# Swapping side chains on a minibinder for a CapF C-terminal domain protein

The surface this binder covers is a stretch of β-sheet with an exposed edge strand, a largely hydrophobic face and a rim of polar loops and short helical turns. It belongs to the capsular polysaccharide assembling protein CapF C-terminal domain-containing protein from a Candidatus Woesearchaeota archaeon, and the sequence shown may be just one domain.

Target sequence: MLQIKRIKSVFEDDRGAIFDLVDKEKISHIGMIISKKGSVRGNHFHKDAKQITYILSGKIELTAKDVSMEGTKPQTIMMEAGDIVTIPSMVAHSLKAIEDTTFLIFTDKQRCDGGYEDDTHKIEL

Starting binder, 67 residues: MESELERLYRFFADQAEANRGTRKGELYFNLAEAAEAVMAGGDFEFDVELTSEEFAELMRDLQRHFQ

Co-folded model of the target and the binder:
């Protein structure tokens, strides 16, 4: 199931809210990605890796589909600066830049050991 | 007028220098390099070993600089 969590707008020094969102996550890989308006990233799912996507600037249309079960329907949400989403394993995802967008990707799996390719499976959304 | 990416780069670079020689300094150095690459039109990625507490601290820092 898609785990979408959003932290918006007014930021306070509330360690509780941030800890609830990210407290359990150990991070093994970070990417900073720039997507030009109209471009699409993703169109895949990971068998084991969890991915956290944080929008630094711009606007992204995220389409996600749980592929661990047959007959699931994709869901689409709009993300903008300050939004964060956790994309579990077995959830296919596609990110379409509605405008020039920069975002961070955090994963719990390293990519330098070849495991990323074995864990990543293409699917057109 | 300074873009949000330029502000973020400056923040990361300042933090990297202030924390030189530590785990936090190395993280922010890589994030500053990432911001520089993105401003030049490229992606940047790197492997890390962040504890959950270190990740939460980073997310808090990012939230503060976008609010």

Every structure and every change in binding described here is a computed prediction, and none has been measured.

The binder has three helices and one short strand. The strand pairs with the target's edge around Ile30 and Met32, while the third helix lies across the target's Tyr54 and Phe106. Each variant carries one or more swaps in the binder and is compared with the incumbent, the best design so far.

## Asp43Ala + Glu45Gln + Met59Trp

The binder's Asp43 rests against the target's Ile33, hydrogen-bonds to the Ile34 backbone and forms a salt bridge with Arg41. Glu45 bonds to the target's His29 and pairs with Arg111, while Met59 lies on Tyr54 and Phe106.

Predicted affinity falls steeply, and the variant cannot be placed reliably on the target. Lost charge pairing and crowding by the large tryptophan are both plausible causes, but this variant cannot separate them.

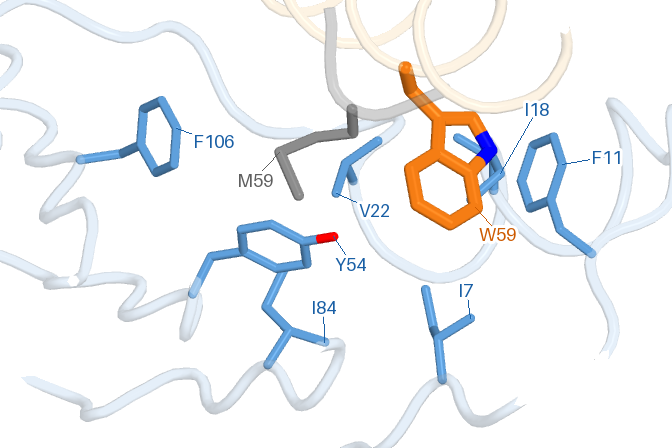
Met59Trp, overlaid on the earlier design's pose near Tyr54, Ile84 and Phe106, with the old side chain gray, the new one orange and target residues blue. These views use one predicted model apiece and draw its polar contacts as dashes; the text goes by what most predictions agree on, which may be fewer bonds.

## Glu49Pro

Glu49, in the loop after the binder's strand, only grazes the target's Ile27. The swap leaves predicted affinity about where it was. Proline grazes Ile27 too, although the neighbouring binder residue Val48 loses some of its packing. The loop apparently tolerates a stiffer backbone here.

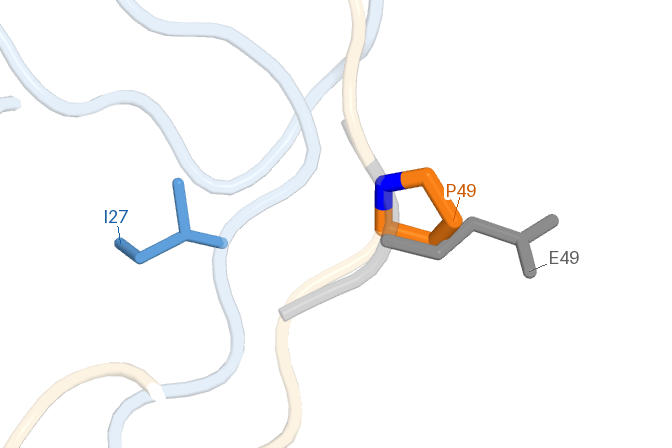
Glu49Pro beside the target's Ile27.

## Arg64Met

Arg64, on the third helix, has no lasting contact with the target. Predicted affinity is essentially unchanged. Methionine finds no regular partner either, which probably explains why removing the charge matters so little.

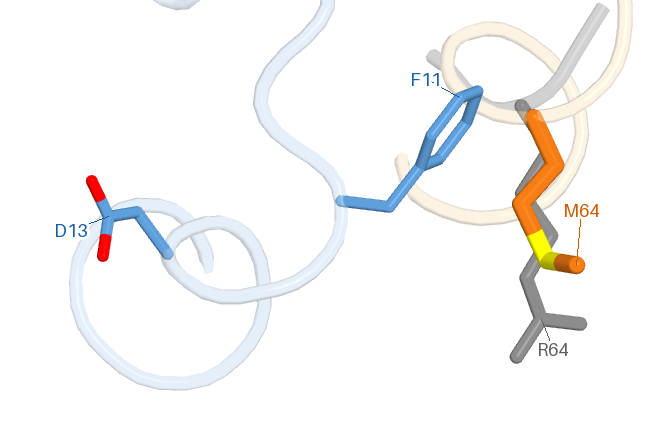
Arg64Met with the target's Phe11 and Asp13.

## Asp43Thr + Asp47Ser + Ala56Ile

Asp43 holds the target's Ile33, Ile34 and Arg41 at one end of the binder's strand. At the other, Asp47 bonds to the target's His29 and the backbone of Arg111 and Cys112, and leans on Gln110. Ala56 touches the target's Phe19.

Predicted affinity falls. Thr43 merely brushes the target's Met32, and Ser47 does the same to Ser28 and His29. Ile56 keeps Phe19 and adds Ile18. The extra hydrophobic contact likely fails to make up for losing polar anchors at both ends of the strand.

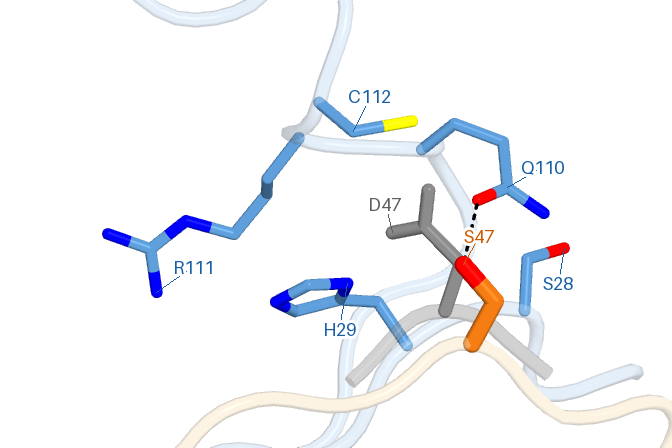
Asp47Ser among the target's Ser28, His29, Gln110, Arg111 and Cys112.

## Gln63Arg

Gln63, on the third helix, sits against the target's Ile7 and Phe11. With arginine there, predicted affinity holds steady. The new side chain contacts the target's Ile18 instead, so a long residue with a polar tip seems able to trade one hydrophobic neighbour for another.

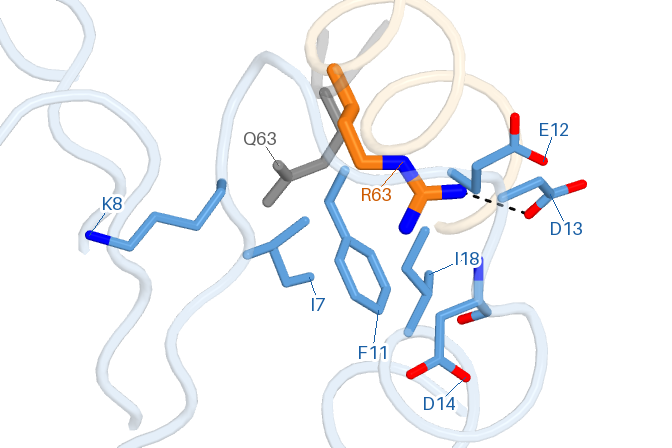
Gln63Arg near the target's Ile7, Phe11 and Ile18.

## Leu31Ala + Ala35Val + Phe66Met

In the second helix, Leu31 lightly touches the target's Ile30 and Met32, and Ala35 just reaches Met32. Phe66, near the binder's C-terminus, lies against the target's Tyr54 and Leu56.

The result is a large fall in predicted affinity, with no dependable bound arrangement. The old contacts do little to explain so large a loss. The helix swaps might disturb the binder's own packing, though no single swap can be blamed.

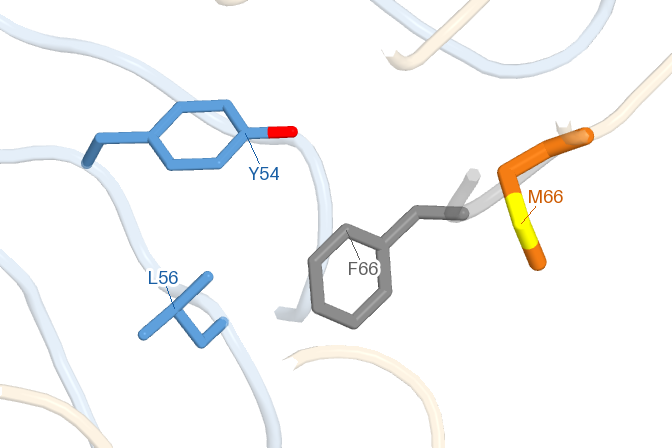
Phe66Met, overlaid on the earlier design's pose beside the target's Tyr54 and Leu56.

## Leu5His + Phe46Ser + Leu62Trp

Leu5 contacts the target's Thr102, and Leu62 contacts Tyr54. Phe46, in the middle of the binder's strand, makes backbone hydrogen bonds with the target's His29 and Ile30 and also packs against Ile30.

Predicted affinity drops sharply, and the model settles on no trustworthy complex. Two hydrophobic side chains become polar and a third grows much larger, so the variant may leave gaps in some places while crowding another.

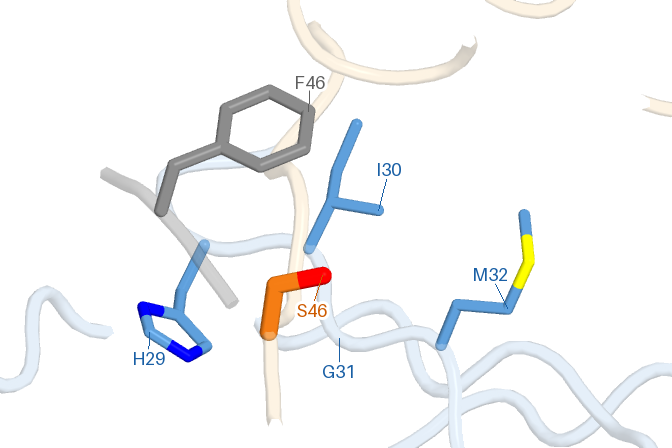
Phe46Ser, overlaid on the earlier design's pose along the target's His29, Ile30, Gly31 and Met32.

## Glu45Ile

Glu45 has a hydrogen bond to the target's His29 and a salt bridge with Arg111. Predicted affinity hardly moves. Isoleucine packs against His29, Gly31 and Arg111, and the binder's Met59 picks up the target's Ile84. The salt bridge is therefore replaceable in the model, perhaps because a β-branched residue suits a strand and offers packing in exchange.

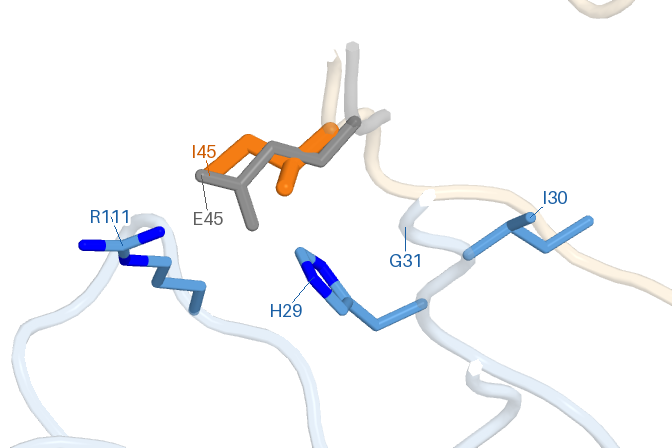
Glu45Ile against the target's His29, Gly31 and Arg111.

## Ala34Gly + Asp47Asn + Met59Ile

The binder's Ala34 touches the target's Met32. Asp47 engages the target's His29 and the loop from Gln110 to Cys112, and Met59 covers Tyr54 and Phe106.

Predicted affinity rises, and this variant becomes the incumbent, carrying all three swaps forward. Gly34 has little contact with Met32. Asn47 keeps Gln110 and the bond to the Arg111 backbone but gives up His29 and Cys112. Ile59 retains its predecessor's partners and adds the target's Ile84. A better fit on the hydrophobic face is a reasonable guess, but the gain belongs to the combination.

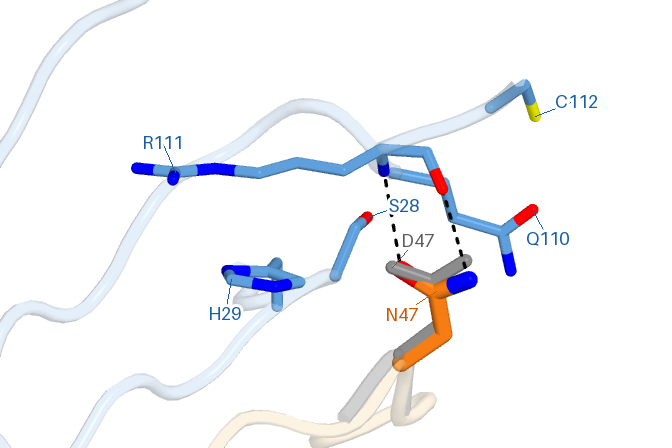
Asp47Asn with the target's His29, Gln110, Arg111 and Cys112.

## Phe66Leu

Phe66 rests on the target's Tyr54 and Leu56. Replacing the ring raises predicted affinity, and Leu66 joins the incumbent. Leucine keeps only the Tyr54 contact, so added contact cannot explain the gain. A smaller side chain that suits a helix may let the end of the binder sit more comfortably.

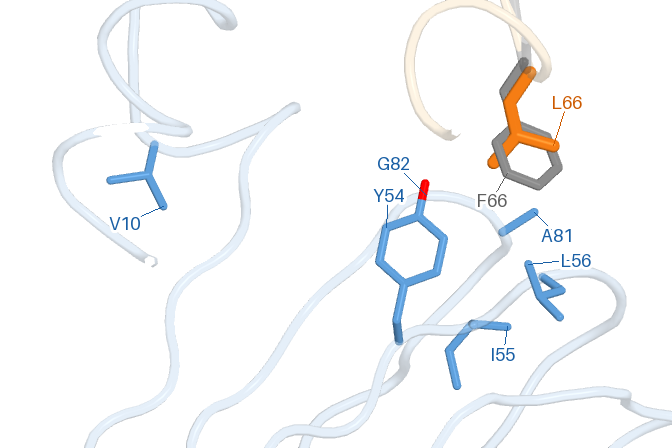
Phe66Leu near the target's Tyr54 and Leu56.

## Glu4Arg

In the incumbent, Glu4 of the first helix touches the target's Ser57. Reversing its charge makes no real difference to predicted affinity. Arginine touches Ser57 as well, although the binder's Ser52 loses a backbone bond with the target's Glu25. Charge seems unimportant beside this neutral partner.

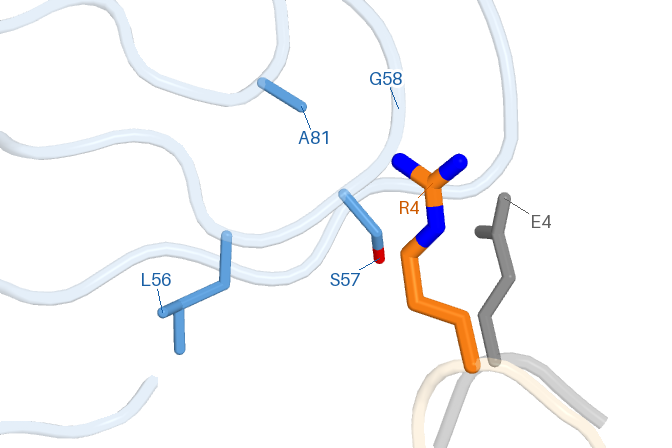
Glu4Arg beside the target's Leu56, Ser57 and Gly58.

## Leu5Thr + Phe46Gln + Asn47His

Leu5 meets the target's Thr102, Phe46 both pairs with and packs against Ile30, and Asn47 holds Gln110 and the Arg111 backbone.

Here predicted affinity falls. Thr5 scarcely reaches Thr102, and Gln46 keeps the backbone pairing with Ile30 but loses the packing. His47 lets go of the target's loop and only skims Ser28 and His29. New contacts appear elsewhere, while the binder's Ser52 loses the target's Lys24 and Glu25. The likely lesson is that backbone pairing needs support from side chains, though each swap's share is unknown.

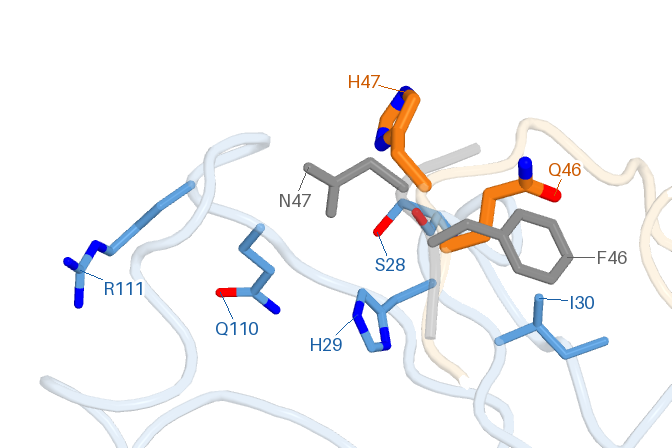
Asn47His + Phe46Gln with the target's Ser28, His29, Ile30, Gln110 and Arg111.

## Phe44Tyr

Phe44 pairs with the target's Met32 through backbone hydrogen bonding. Predicted affinity stays level. Tyrosine keeps that pairing, and its added hydroxyl finds no target partner, as one might expect where the backbone makes the contact.

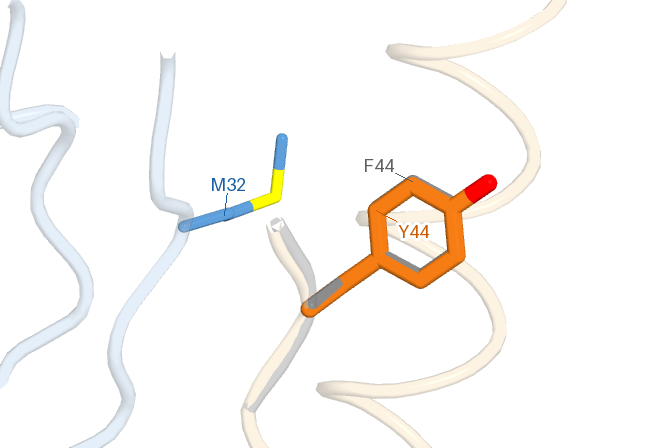
Phe44Tyr next to the target's Met32.

## Val48Met

Val48 nestles against the target's Ile27, Ser28, His29 and Ile30, and pairs with the Ser28 backbone. There is no appreciable change in predicted affinity. Methionine keeps the backbone bond but loses the packing. Meanwhile the binder's Glu49 gains hydrogen bonds to the target's Ser28 and Gln110, which may compensate.

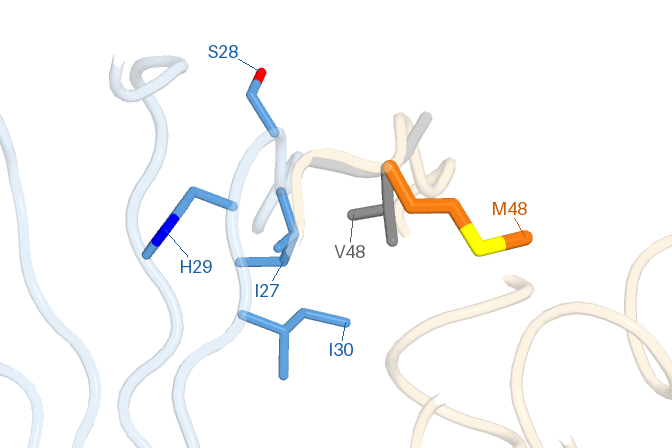
Val48Met along the target's Ile27, Ser28, His29 and Ile30.

## Val48Ile

The same valine, lying along the target's Ile27 to Ile30, now grows by one carbon. Predicted affinity is comparable to the incumbent's. Isoleucine keeps the Ser28 backbone bond and the Ile30 contact, and the binder's Glu49 again bonds to Ser28 and Gln110. The position appears to accept several hydrophobic shapes as long as the backbone stays paired.

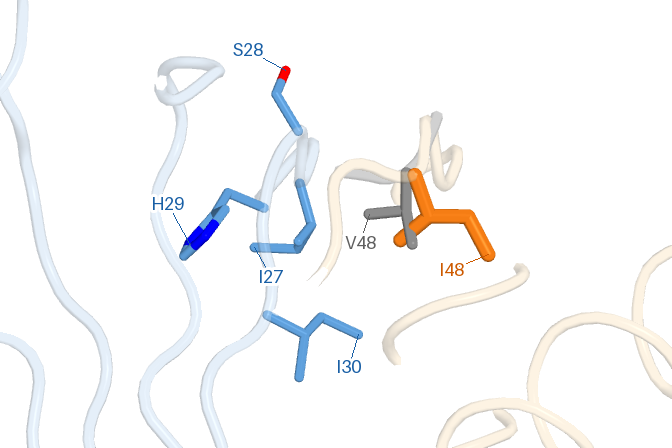
Val48Ile with the target's Ile27, Ser28, His29 and Ile30.

## Val48Asp + Ile59Met + Leu62Ala

Val48 lies along the target's edge strand. Ile59 contacts the target's Ile18, Tyr54, Ile84 and Phe106, and Leu62 contacts Tyr54 and Leu56.

A steep fall in predicted affinity follows, and the variant's position on the target becomes uncertain. The starting design docked with Met59, so suspicion rests more on the other swaps. Asp48 would put a charge beside the target's isoleucines, and Ala62 would uncover part of the hydrophobic face.

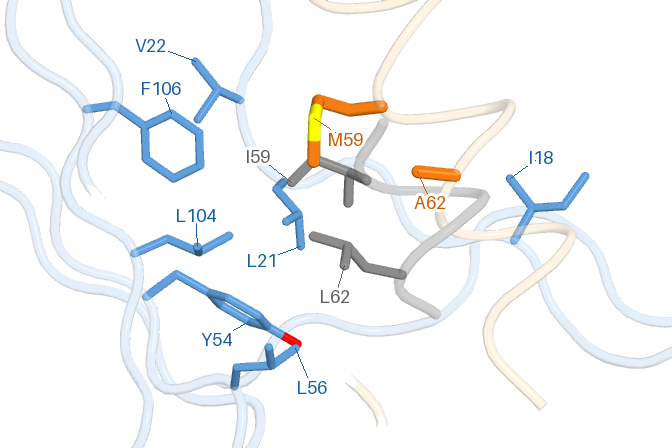
Ile59Met + Leu62Ala with the target's Ile18, Tyr54, Leu56 and Phe106.

## Leu31Glu + Asn47Pro + Gln67Asn

Leu31 sits at the fringe of the target's Ile30, Met32 and Leu104. Asn47 holds the target's Gln110 and Arg111, and the terminal Gln67 has no persistent partner.

Predicted affinity falls a long way, and no convincing complex emerges. Glutamate would bring a charge into hydrophobic surroundings, while proline cannot reproduce asparagine's hydrogen bonding and could distort the strand. Either might be responsible.

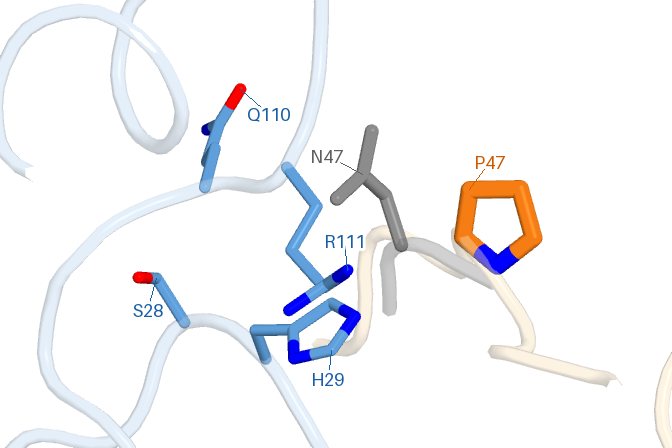
Asn47Pro near the target's Ser28, His29, Gln110 and Arg111.

## Leu50Phe + Arg60Phe + Leu66Phe

Leu50 packs against the target's Ile27 and pairs with its backbone. In the incumbent, Arg60 touches the target's Ile18 and Leu66 touches Tyr54.

Predicted affinity falls heavily. Phe50 keeps Ile27 and adds Ile30, and Phe60 contacts Arg15 and Ile18, but Phe66 has no stable contact. The binder's Val38 loses the target's Thr102, and Ser52 loses Lys24 and its backbone bond with Glu25. The bulky rings may shift the binder on its site. Undoing the earlier gain at position 66 probably contributes, but need not explain the whole loss.

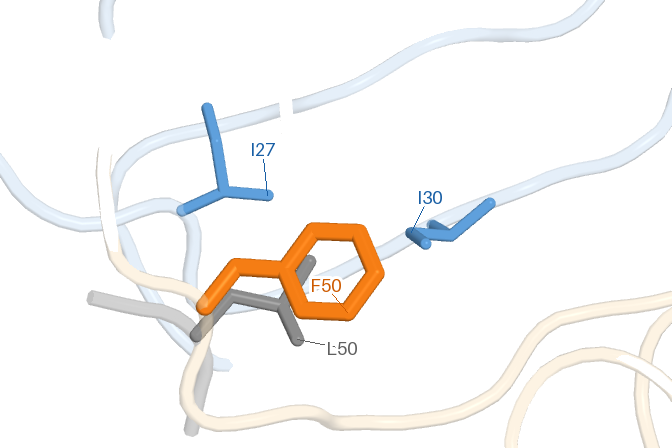
Leu50Phe beside the target's Ile27 and Ile30.

## Gln63Leu

In the incumbent, Gln63 lies against the target's Ile7, Ile18 and Tyr54 and hydrogen-bonds to Tyr54. This single swap brings a large fall in predicted affinity and leaves the binding mode unresolved. Leucine cannot make that bond, and it branches closer to the backbone. Since arginine was tolerated in the starting design without such a bond, the preference may be for a long, flexible side chain with a polar tip more generally.

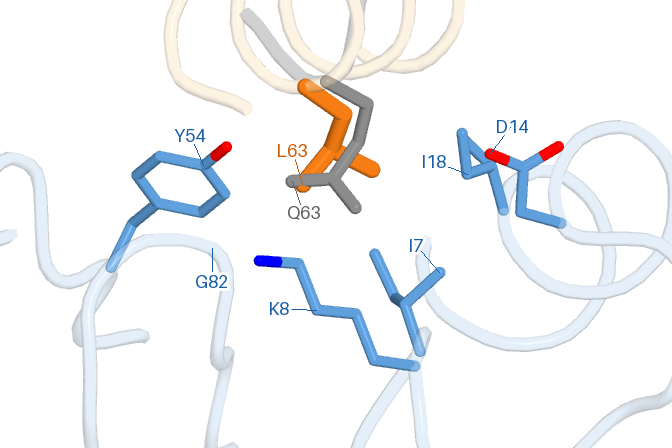
Gln63Leu, overlaid on the earlier design's pose near the target's Ile7, Ile18 and Tyr54.

## The resulting design

The best design overall is the starting binder with Ala34Gly + Asp47Asn + Met59Ile + Phe66Leu. Its predicted affinity is higher than the start's, and its interface is modelled with confidence.

Final binder sequence: MESELERLYRFFADQAEANRGTRKGELYFNLAEGAEAVMAGGDFEFNVELTSEEFAELIRDLQRHLQ

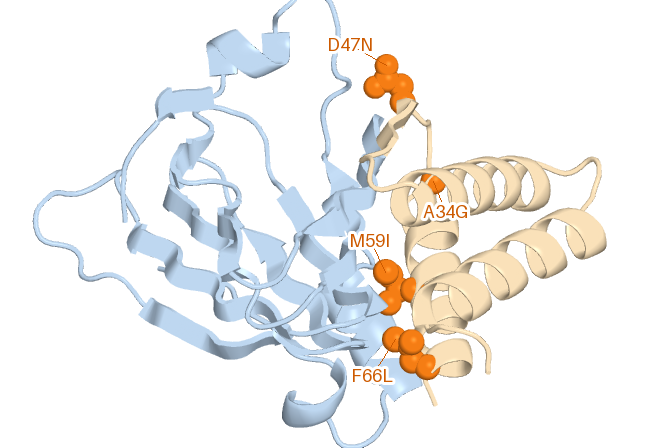
The whole final complex, with the target pale blue, the binder pale orange and side chains that differ from the start as orange spheres.

## What the predictions favor for this target

The predictions favor a binder that extends the target's sheet. Binder positions 44, 46, 48 and 50 pair through their backbones with the target's Met32, Ile30, Ser28 and Ile27. Hydrophobic side chains at 46, 48 and 50 add packing, with some freedom of shape at 48. Polar anchors flank the strand: Asp43 reaches the target's Arg41 and Ile34 backbone, and Asn47, like the original aspartate, reaches the Arg111 backbone. Variants that remove these anchors fare worse, though always alongside other swaps.

On the sheet's face, the favored design sets Phe55 and the medium-sized aliphatic residues Leu58, Ile59, Leu62 and Leu66 against the patch around the target's Tyr54 and Phe106. Phe55 and Leu58 were never varied, so their role is inferred from contacts alone. Leucine is preferred to phenylalanine at 66, and position 63 appears to want a long polar side chain. Positions 4, 45, 49 and 64 each tolerate a quite different residue.

The clearest swap to avoid is leucine at 63. Combined swaps also caution against extra aromatic bulk along the third helix, polar or charged replacements at 5, 31, 46 and 48, and proline within the strand.